A nanobody against a Pseudomonas colicin immunity protein

The starting design is a nanobody that sits against its target mainly through CDR1 and CDR2, with help from a framework loop. The target is a colicin immunity protein from an unclassified Pseudomonas, possibly just one domain of it. All structures and binding effects described here come from prediction, with nothing measured at the bench. Numbering runs sequentially along each chain, without an antibody scheme.

Target: MKVENEIIKLEGAQLIDALCEIEYIMISLREMGRYYYQNVQSPPTDETHLEYALETTRFIDENLIFDRLNKVRAILSAPFNSELGDDDMDDIERAIETVKFWSKPGD

Starting nanobody: QVQLVESGGGLVQAGGSLRLSCAASGFPVHRFDVYWYRQAPGKEREWVAAIMAFRSITEYADSVKGRFTISRDNAKNTVYLQMNSLKPEDTAVYYCYVIDLEEYWGQGTQVTVSA

Predicted structure:
Amino acid sequence: MKVENEIIKLEGAQLIDALCEIEYIMISLREMGRYYYQNVQSPPTDETHLEYALETTRFIDENLIFDRLNKVRAILSAPFNSELGDDDMDDIERAIETVKFWSKPGD
Amino acid sequence: QVQLVESGGGLVQAGGSLRLSCAASGFPVHRFDVYWYRQAPGKEREWVAAIMAFRSITEYADSVKGRFTISRDNAKNTVYLQMNSLKPEDTAVYYCYVIDLEEYWGQGTQVTVSA
Repeated sequence: MKVENEIIKLEGAQLIDALCEIEYIMISLREMGRYYYQNVQSPPTDETHLEYALETTRFIDENLIFDRLNKVRAILSAPFNSELGDDDMDDIERAIETVKFWSKPGD
Repeated sequence: QVQLVESGGGLVQAGGSLRLSCAASGFPVHRFDVYWYRQAPGKEREWVAAIMAFRSITEYADSVKGRFTISRDNAKNTVYLQMNSLKPEDTAVYYCYVIDLEEYWGQGTQVTVSA
């Protein structure tokens, strides 16, 4: 970790913009789960599970969730020094190299 | 000053290969998702391939999957599109594209595939 990357200075207004994108996603996902599963007196049916899955997919696709997360990533990464080390990685690349992500079934 | 400059286009026979380059300046290219788009005459601009910020995770349009390969050289601040098994349908102007707070497009490079 480069010394100047140990403490990062961010404009508060930019940080609030990133937090607003996160809040939109978090609350929307929580509200969808609440809507489809809040009635404990009627167990969820297969139709309820399908409707929730379809709505969640629509939410991701229709509300530009990927672009919102890209905005958050751009805001958070911008103040980091991007100089490459001997491994051709900057400090952020090196730190996130091991982050796990979805693999298709069968991998 | 953020700038993207494509190069490597040209005329090639069907079944041939070309490698396009997108040289970035004014920002570290590895910190942004970089996309290749193309536009054929009279058609809308269409997405071709992407390489994700920080990691070398790549994505491809179905029409080019298995034929095209996107890659990044961080030290040269450059993204490449290796195009193999070219078809006349691949004829287009190819653009590289980055978005952060604003959209940035290159000037484009012409690829022409003759039958």

In CDR1, His30 and Arg31 engage the target's Asp90, and Asp33 pairs with the target's Arg73. In CDR2, Phe54 lies on a largely nonpolar patch of the target's helices, while Arg55 and Ile57 reach toward the target's Phe101. Framework residues Arg72 and Asn74 both meet the target's Glu93. Each step mutates the best design so far, called the reference.

Step 1, His30Tyr + Arg55Tyr, ranks lower. In the reference, His30 hydrogen-bonds to the target's Asp90 and rests against Glu93, while Arg55 bonds to the target backbone at Ile96, Glu97 and Val99. The variant cannot be placed reliably. Tyrosine is a poor stand-in for arginine's several hydrogen-bond donors, but either mutation could be responsible.

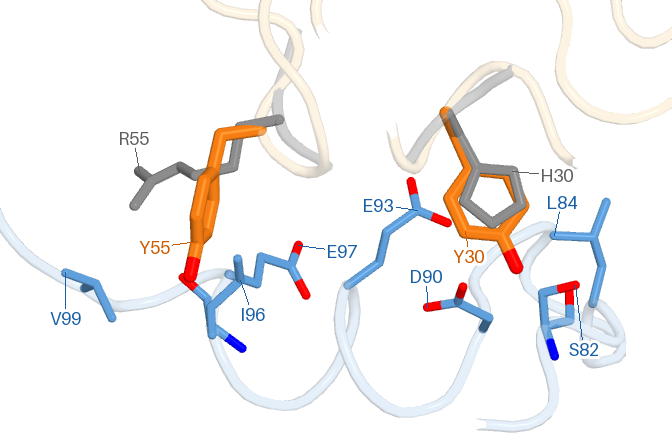
His30Tyr + Arg55Tyr laid onto the reference pose near target Asp90, Glu93 and Glu97, with old side chains gray, new ones orange and target residues blue. The close-ups each come from a single predicted structure, whose polar contacts are dashed; the discussion ignores those that don't recur across predictions.

With Arg31Leu alone in step 2, computed binding goes down. Arg31 forms a salt bridge with the target's Asp90, bonds to its backbone at Ser77, Phe80 and Asn81, and lies against Phe80 and Ser82. Leucine leaves the pose uncertain, which suggests that a short hydrocarbon cannot replace a long, polar-tipped side chain here.

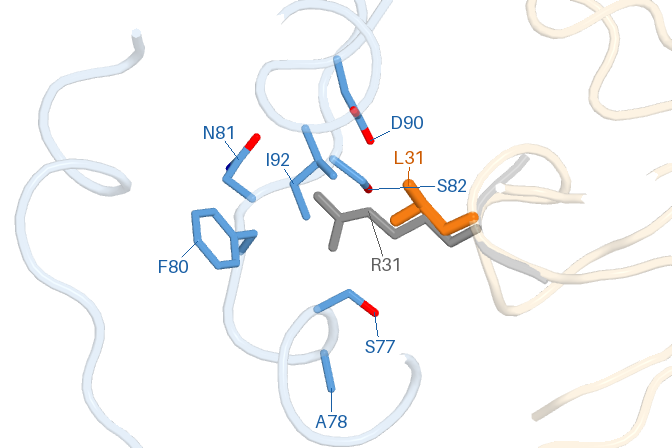
Arg31Leu overlaid on the reference pose beside target Ser77, Phe80 and Asp90.

Step 3, Arg31Leu + Asp33Met, is expected to reduce affinity. Methionine removes the charge that pairs Asp33 with the target's Arg73, and no dependable pose emerges. Since Arg31Leu does this by itself, we learn little about position 33.

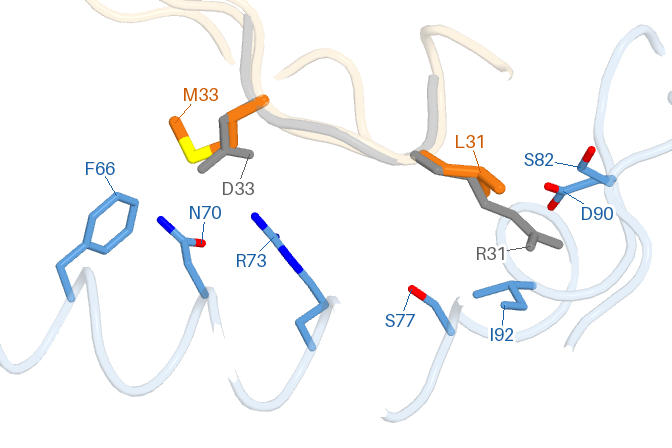
Arg31Leu + Asp33Met superposed on the reference pose near target Arg73, Ser77 and Asp90.

Step 4 brings Arg55Pro + Ile57Asn to CDR2, and the modelled interaction gets weaker. Both original residues lean on the target's Phe101, and Arg55 also holds the nearby backbone. Proline donates no hydrogen bonds and asparagine offers little nonpolar surface, which may be why the nanobody finds no clear placement.

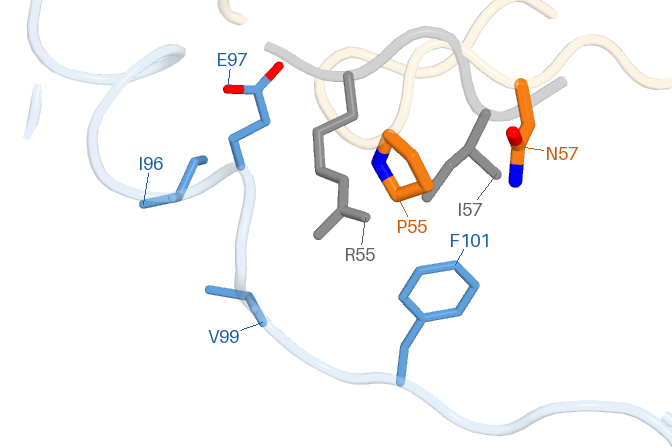
Arg55Pro + Ile57Asn with target Ile96, Glu97, Val99 and Phe101.

In step 5, Phe54Tyr leaves computed binding about level, so the reference stands. The ring keeps its contacts with the target's Ile92, Glu93 and Ile96 but leaves Arg73. The target's Glu93 also loses its contacts with the nanobody's His30, Arg72 and Asn74. The hydroxyl seems tolerated, though the contacts do not explain why those losses cost so little.

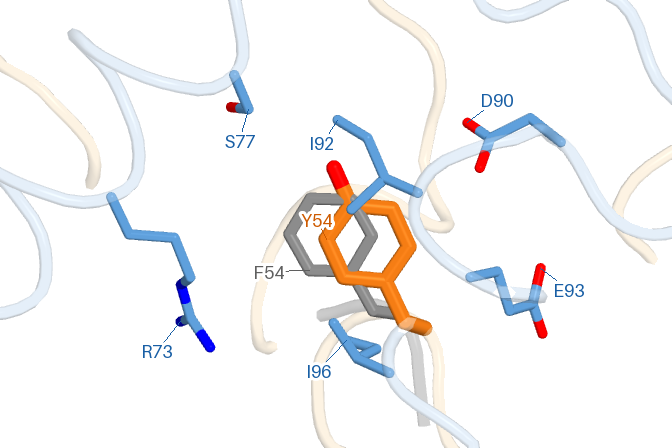
Phe54Tyr among target Arg73, Ile92, Glu93 and Ile96.

Arg31Gln + Ala53Glu, step 6, ranks below the reference. Glutamine can donate hydrogen bonds but lacks Arg31's reach and its charge for the target's Asp90. Ala53 only grazes the target's Arg73, and although glutamate might in principle pair with it, the pose is too uncertain to show such a bridge.

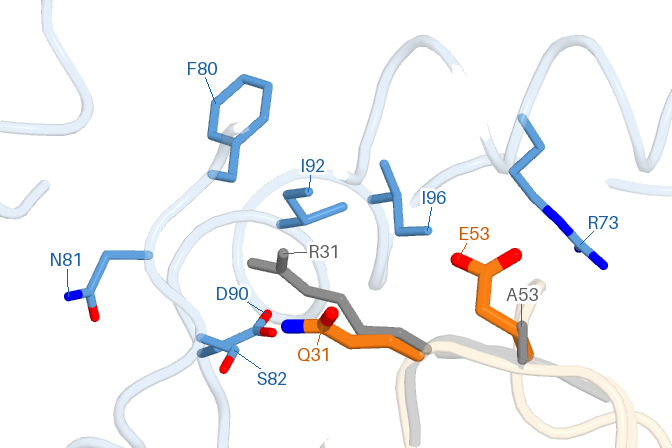
Arg31Gln + Ala53Glu laid onto the reference pose near target Arg73, Phe80 and Asp90.

For step 7, Pro28Arg + Arg31Pro, computed binding falls. Both original residues rest on the target's Ser82. The swap keeps an arginine in CDR1 but removes the donors at position 31 and moves a backbone constraint. No convincing pose results, so charge elsewhere in the loop is apparently not enough.

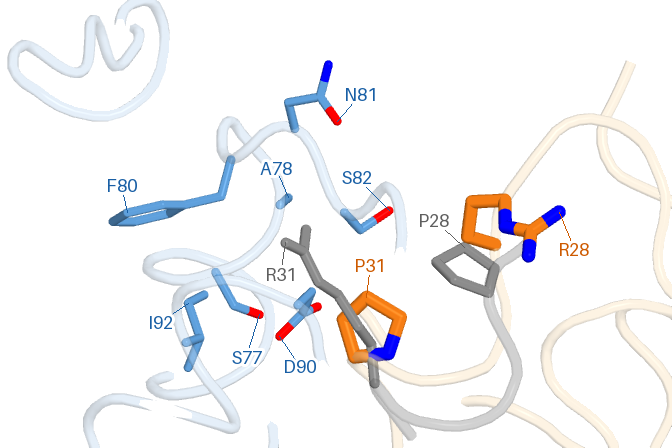
Pro28Arg + Arg31Pro beside target Ser77, Ser82 and Asp90.

Step 8, Asp33Gly + Arg55Asp, weakens the modelled interaction. Glycine gives up the salt bridge to the target's Arg73, and aspartate puts a negative charge where Arg55 met backbone oxygens around the target's Glu97. Either could account for the poorly defined complex.

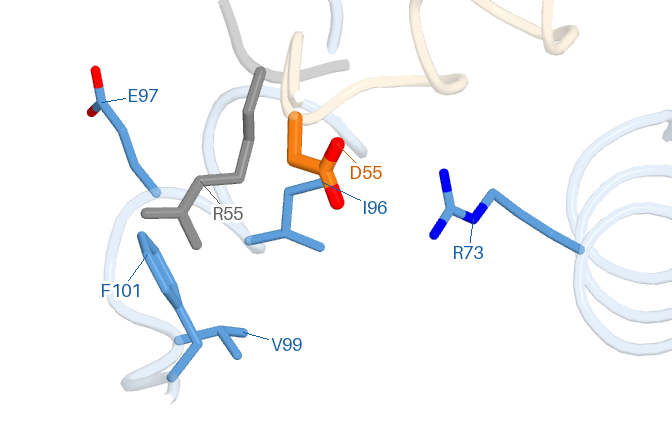
Arg55Asp near target Ile96, Glu97, Val99 and Phe101.

Step 9, His30Asn + Phe54Tyr, is expected to enhance affinity and becomes the reference. Asn30 hydrogen-bonds to both Asp90 and Glu93 of the target, whereas histidine bonded only to Asp90. Tyr54 covers the target's Arg73, Ile92, Glu93 and Ile96, and Arg55 gains packing against Ile96. Arg31, meanwhile, lets go of the target's Asn81, Ser82 and Asp90. Because Phe54Tyr alone was neutral, the gain appears to come from adding Asn30, at least alongside tyrosine. Its compact amide probably suits the two neighbouring carboxylates.

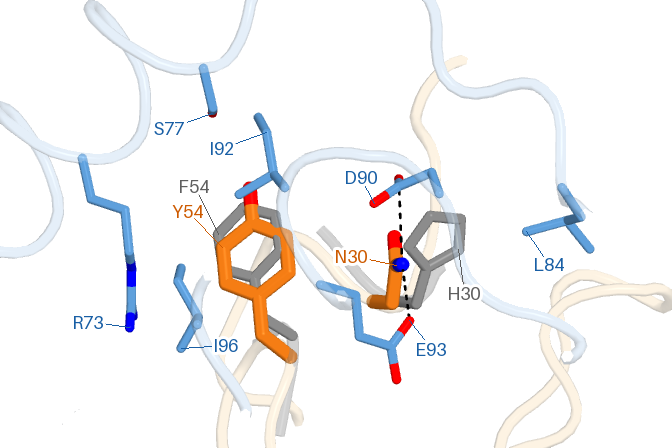
His30Asn + Phe54Tyr with target Arg73, Asp90, Ile92, Glu93 and Ile96.

With Asp33Leu + Ala53Glu in step 10, computed binding drops sharply. The mutations remove the aspartate paired with the target's Arg73 and put an acid at position 53, which had just brushed that arginine. The pose becomes unreliable, suggesting that the charge cannot simply be relocated, or that the larger side chains crowd the site.

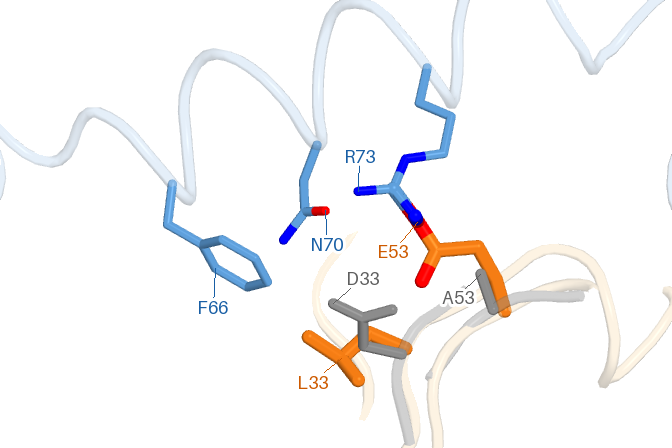
Asp33Leu + Ala53Glu near target Phe66, Asn70 and Arg73.

Step 11, Arg31Pro + Phe32Met, ranks far lower. In this reference Arg31 bonds to the target backbone at Ser77, Ala78 and Phe80, while Phe32 scarcely reaches the target's Ala74. The variant has no trustworthy placement. Losing the arginine is the likelier cause, given step 2, but methionine is not tested separately.

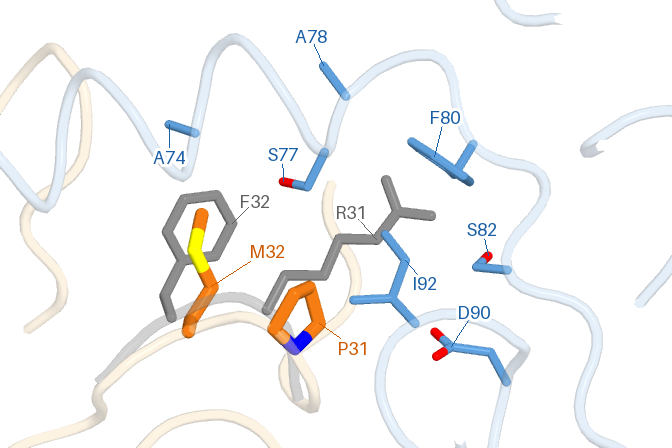
Arg31Pro + Phe32Met overlaid on the reference pose near target Ala74, Ser77 and Phe80.

Asn30Glu + Tyr54Ile in step 12 makes the modelled interaction much weaker, with no settled pose. Glutamate replaces a hydrogen-bond donor with a negative charge beside the target's Asp90 and Glu93. Isoleucine takes away the flat ring lying over the target's Ile92 and Ile96. Repulsion and poorer packing are both plausible.

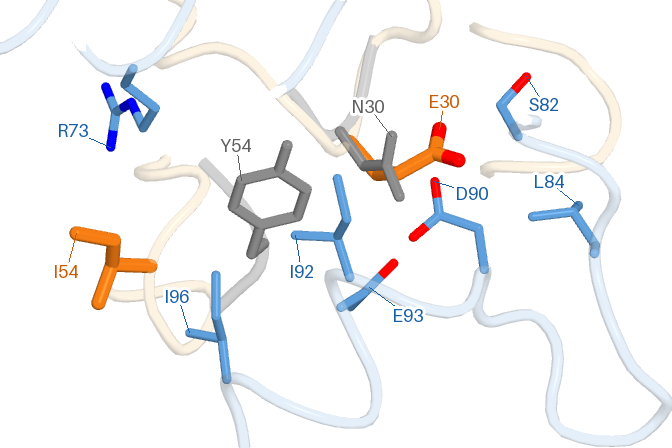
Asn30Glu + Tyr54Ile superposed on the reference pose beside target Asp90, Ile92, Glu93 and Ile96.

In step 13, Phe32Pro raises computed binding and is carried forward. Phenylalanine skimmed the target's Ala74, and proline only skims its Arg73. The changes lie elsewhere: Leu101 in CDR3 now sits against the target's Ala74, while Arg31 loses its backbone bonds to the target's Ser77 and Phe80. Proline may stiffen CDR1 or make room for CDR3, but its own contacts do not explain the gain.

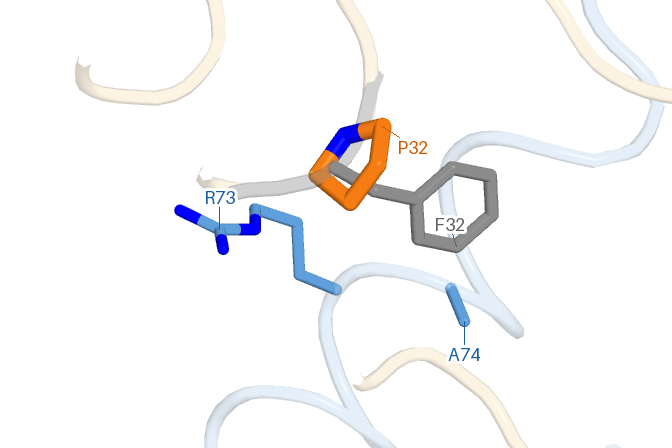
Phe32Pro next to target Arg73 and Ala74.

Step 14, Ser56Gly + Ile99Asn, ranks higher and becomes the reference. Position 56 in CDR2 makes no lasting target contact before or after. In CDR3, Ile99 lay against the target's Asp67 and Asn70, which asparagine touches only lightly. Glycine might ease the CDR2 turn, and an amide might suit that polar edge better than a hydrocarbon, but no new contact accounts for the result and neither mutation is isolated.

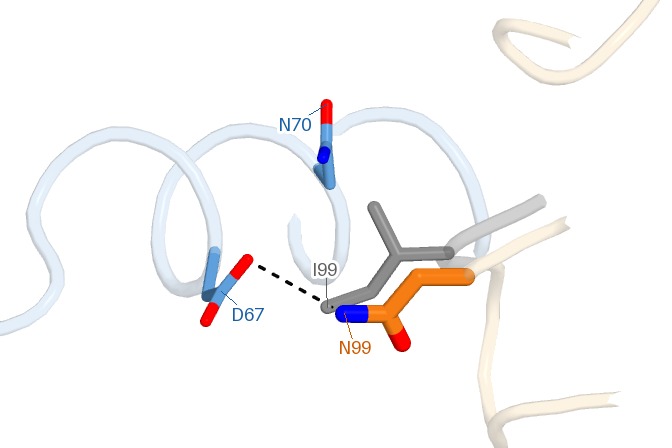
Ile99Asn beside target Asp67 and Asn70.

Arg31Tyr, step 15, is expected to reduce affinity greatly. By now Arg31's only steady contact is packing against the target's Ser77, yet tyrosine leaves the whole pose in doubt. That contact hardly explains so large a loss. Arginine's flexibility, or its charge near an acidic surface, may matter more than any particular bond.

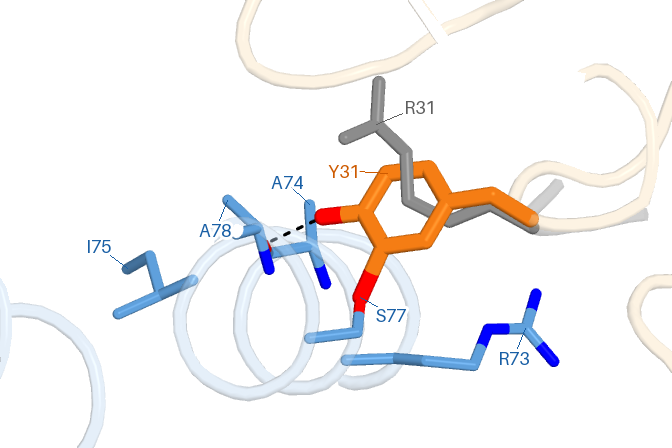
Arg31Tyr laid onto the reference pose near target Ala74, Ser77 and Ala78.

With Tyr54Lys + Asp100Tyr in step 16, computed binding goes down. Lys54 leaves the patch formed by the target's Ile92, Glu93 and Ile96 to pair with Glu97, bond to its backbone and touch Phe101. Arg55 loses its hold on that same glutamate, and Ala53 comes off the target's Arg73. In CDR3, Tyr100 rests on the target's Ala74, which aspartate only grazed, and Arg31 picks up the target's Phe80, Asp90 and Ile92. These additions apparently fail to repay the lost ring and the disturbance to Arg55, though the two mutations cannot be separated.

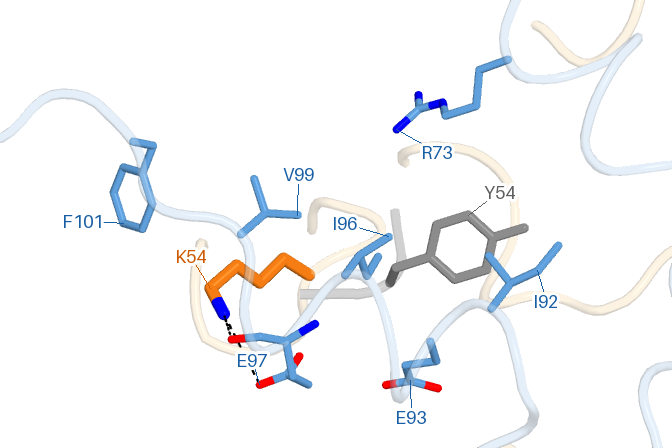
Tyr54Lys with target Ile92, Ile96, Glu97 and Phe101.

Step 17, Arg55Ile + Asn99Thr, gives a weaker modelled interaction. Ile55 keeps contact with the target's Phe101 but loses the packing on Glu97 and the backbone bonds to Ile96, Glu97 and Val99. The nanobody's Thr99 gives up asparagine's faint contact with the target's Asp67 and Asn70. The missing backbone bonds look like the larger cost.

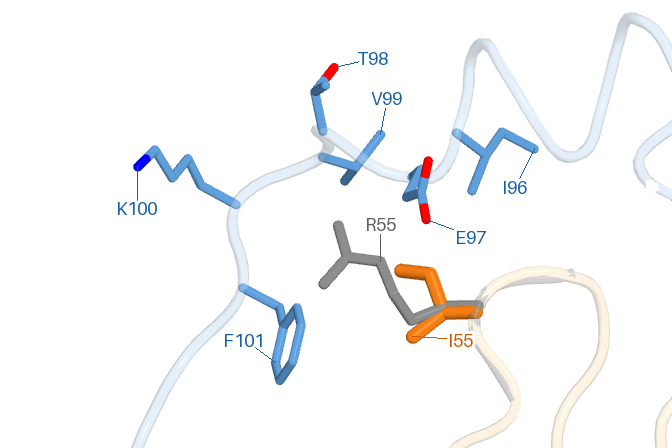
Arg55Ile near target Ile96, Glu97, Val99 and Phe101.

Tyr54Phe + Arg55Phe, step 18, ranks far lower. Phe54 covers the same patch as tyrosine and adds the target's Arg73, while Arg31 regains bonds to the target's Ser77 and Asp90. Phe55 still lies against the target's Glu97 and Phe101 but cannot hydrogen-bond to the backbone. Since the two rings at position 54 were comparable in step 5, the evidence points toward position 55, where packing alone seems insufficient.

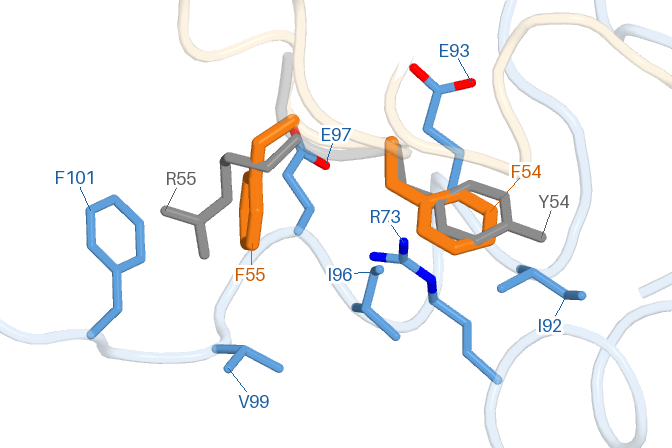
Tyr54Phe + Arg55Phe among target Arg73, Ile96, Glu97 and Phe101.

The best design overall is the one from step 14, carrying His30Asn + Phe32Pro + Phe54Tyr + Ser56Gly + Ile99Asn. It ranks far above the start, although its interface is predicted with only moderate confidence and puts framework Asp73 near the like-charged Asp88 of the target.

Final nanobody: QVQLVESGGGLVQAGGSLRLSCAASGFPVNRPDVYWYRQAPGKEREWVAAIMAYRGITEYADSVKGRFTISRDNAKNTVYLQMNSLKPEDTAVYYCYVNDLEEYWGQGTQVTVSA

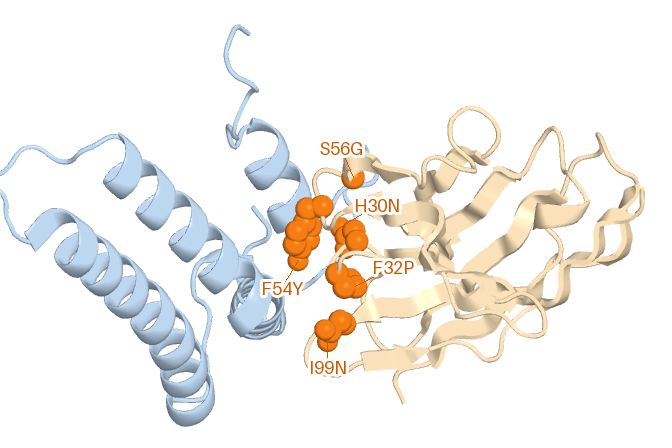
The whole final complex, with the target pale blue, the nanobody pale orange and side chains that differ from the start as orange spheres.

The predictions favor a binder that meets this target's acids and exposed backbone with hydrogen-bond donors and covers its nonpolar patch with a ring. That means asparagine at 30 for the target's Asp90 and Glu93, tyrosine or phenylalanine at 54 over Ile92 and Ile96, and arginine at 55 for the backbone from Ile96 to Val99. Arginine is also preferred at 31, even as its contacts shift. Asp33 and Ala53 facing the target's Arg73, Ile57 on its Phe101, and Arg72 and Asn74 at its Glu93 all persist, though none is tested alone. At the margins, the predictions favor proline at 32 and the pairing of Gly56 with Asn99.

They disfavor every tested replacement of Arg31 or Arg55. On evidence from paired mutations only, they also argue against losing the acid at 33, adding one at 30 or 53, or giving up the aromatic ring at 54.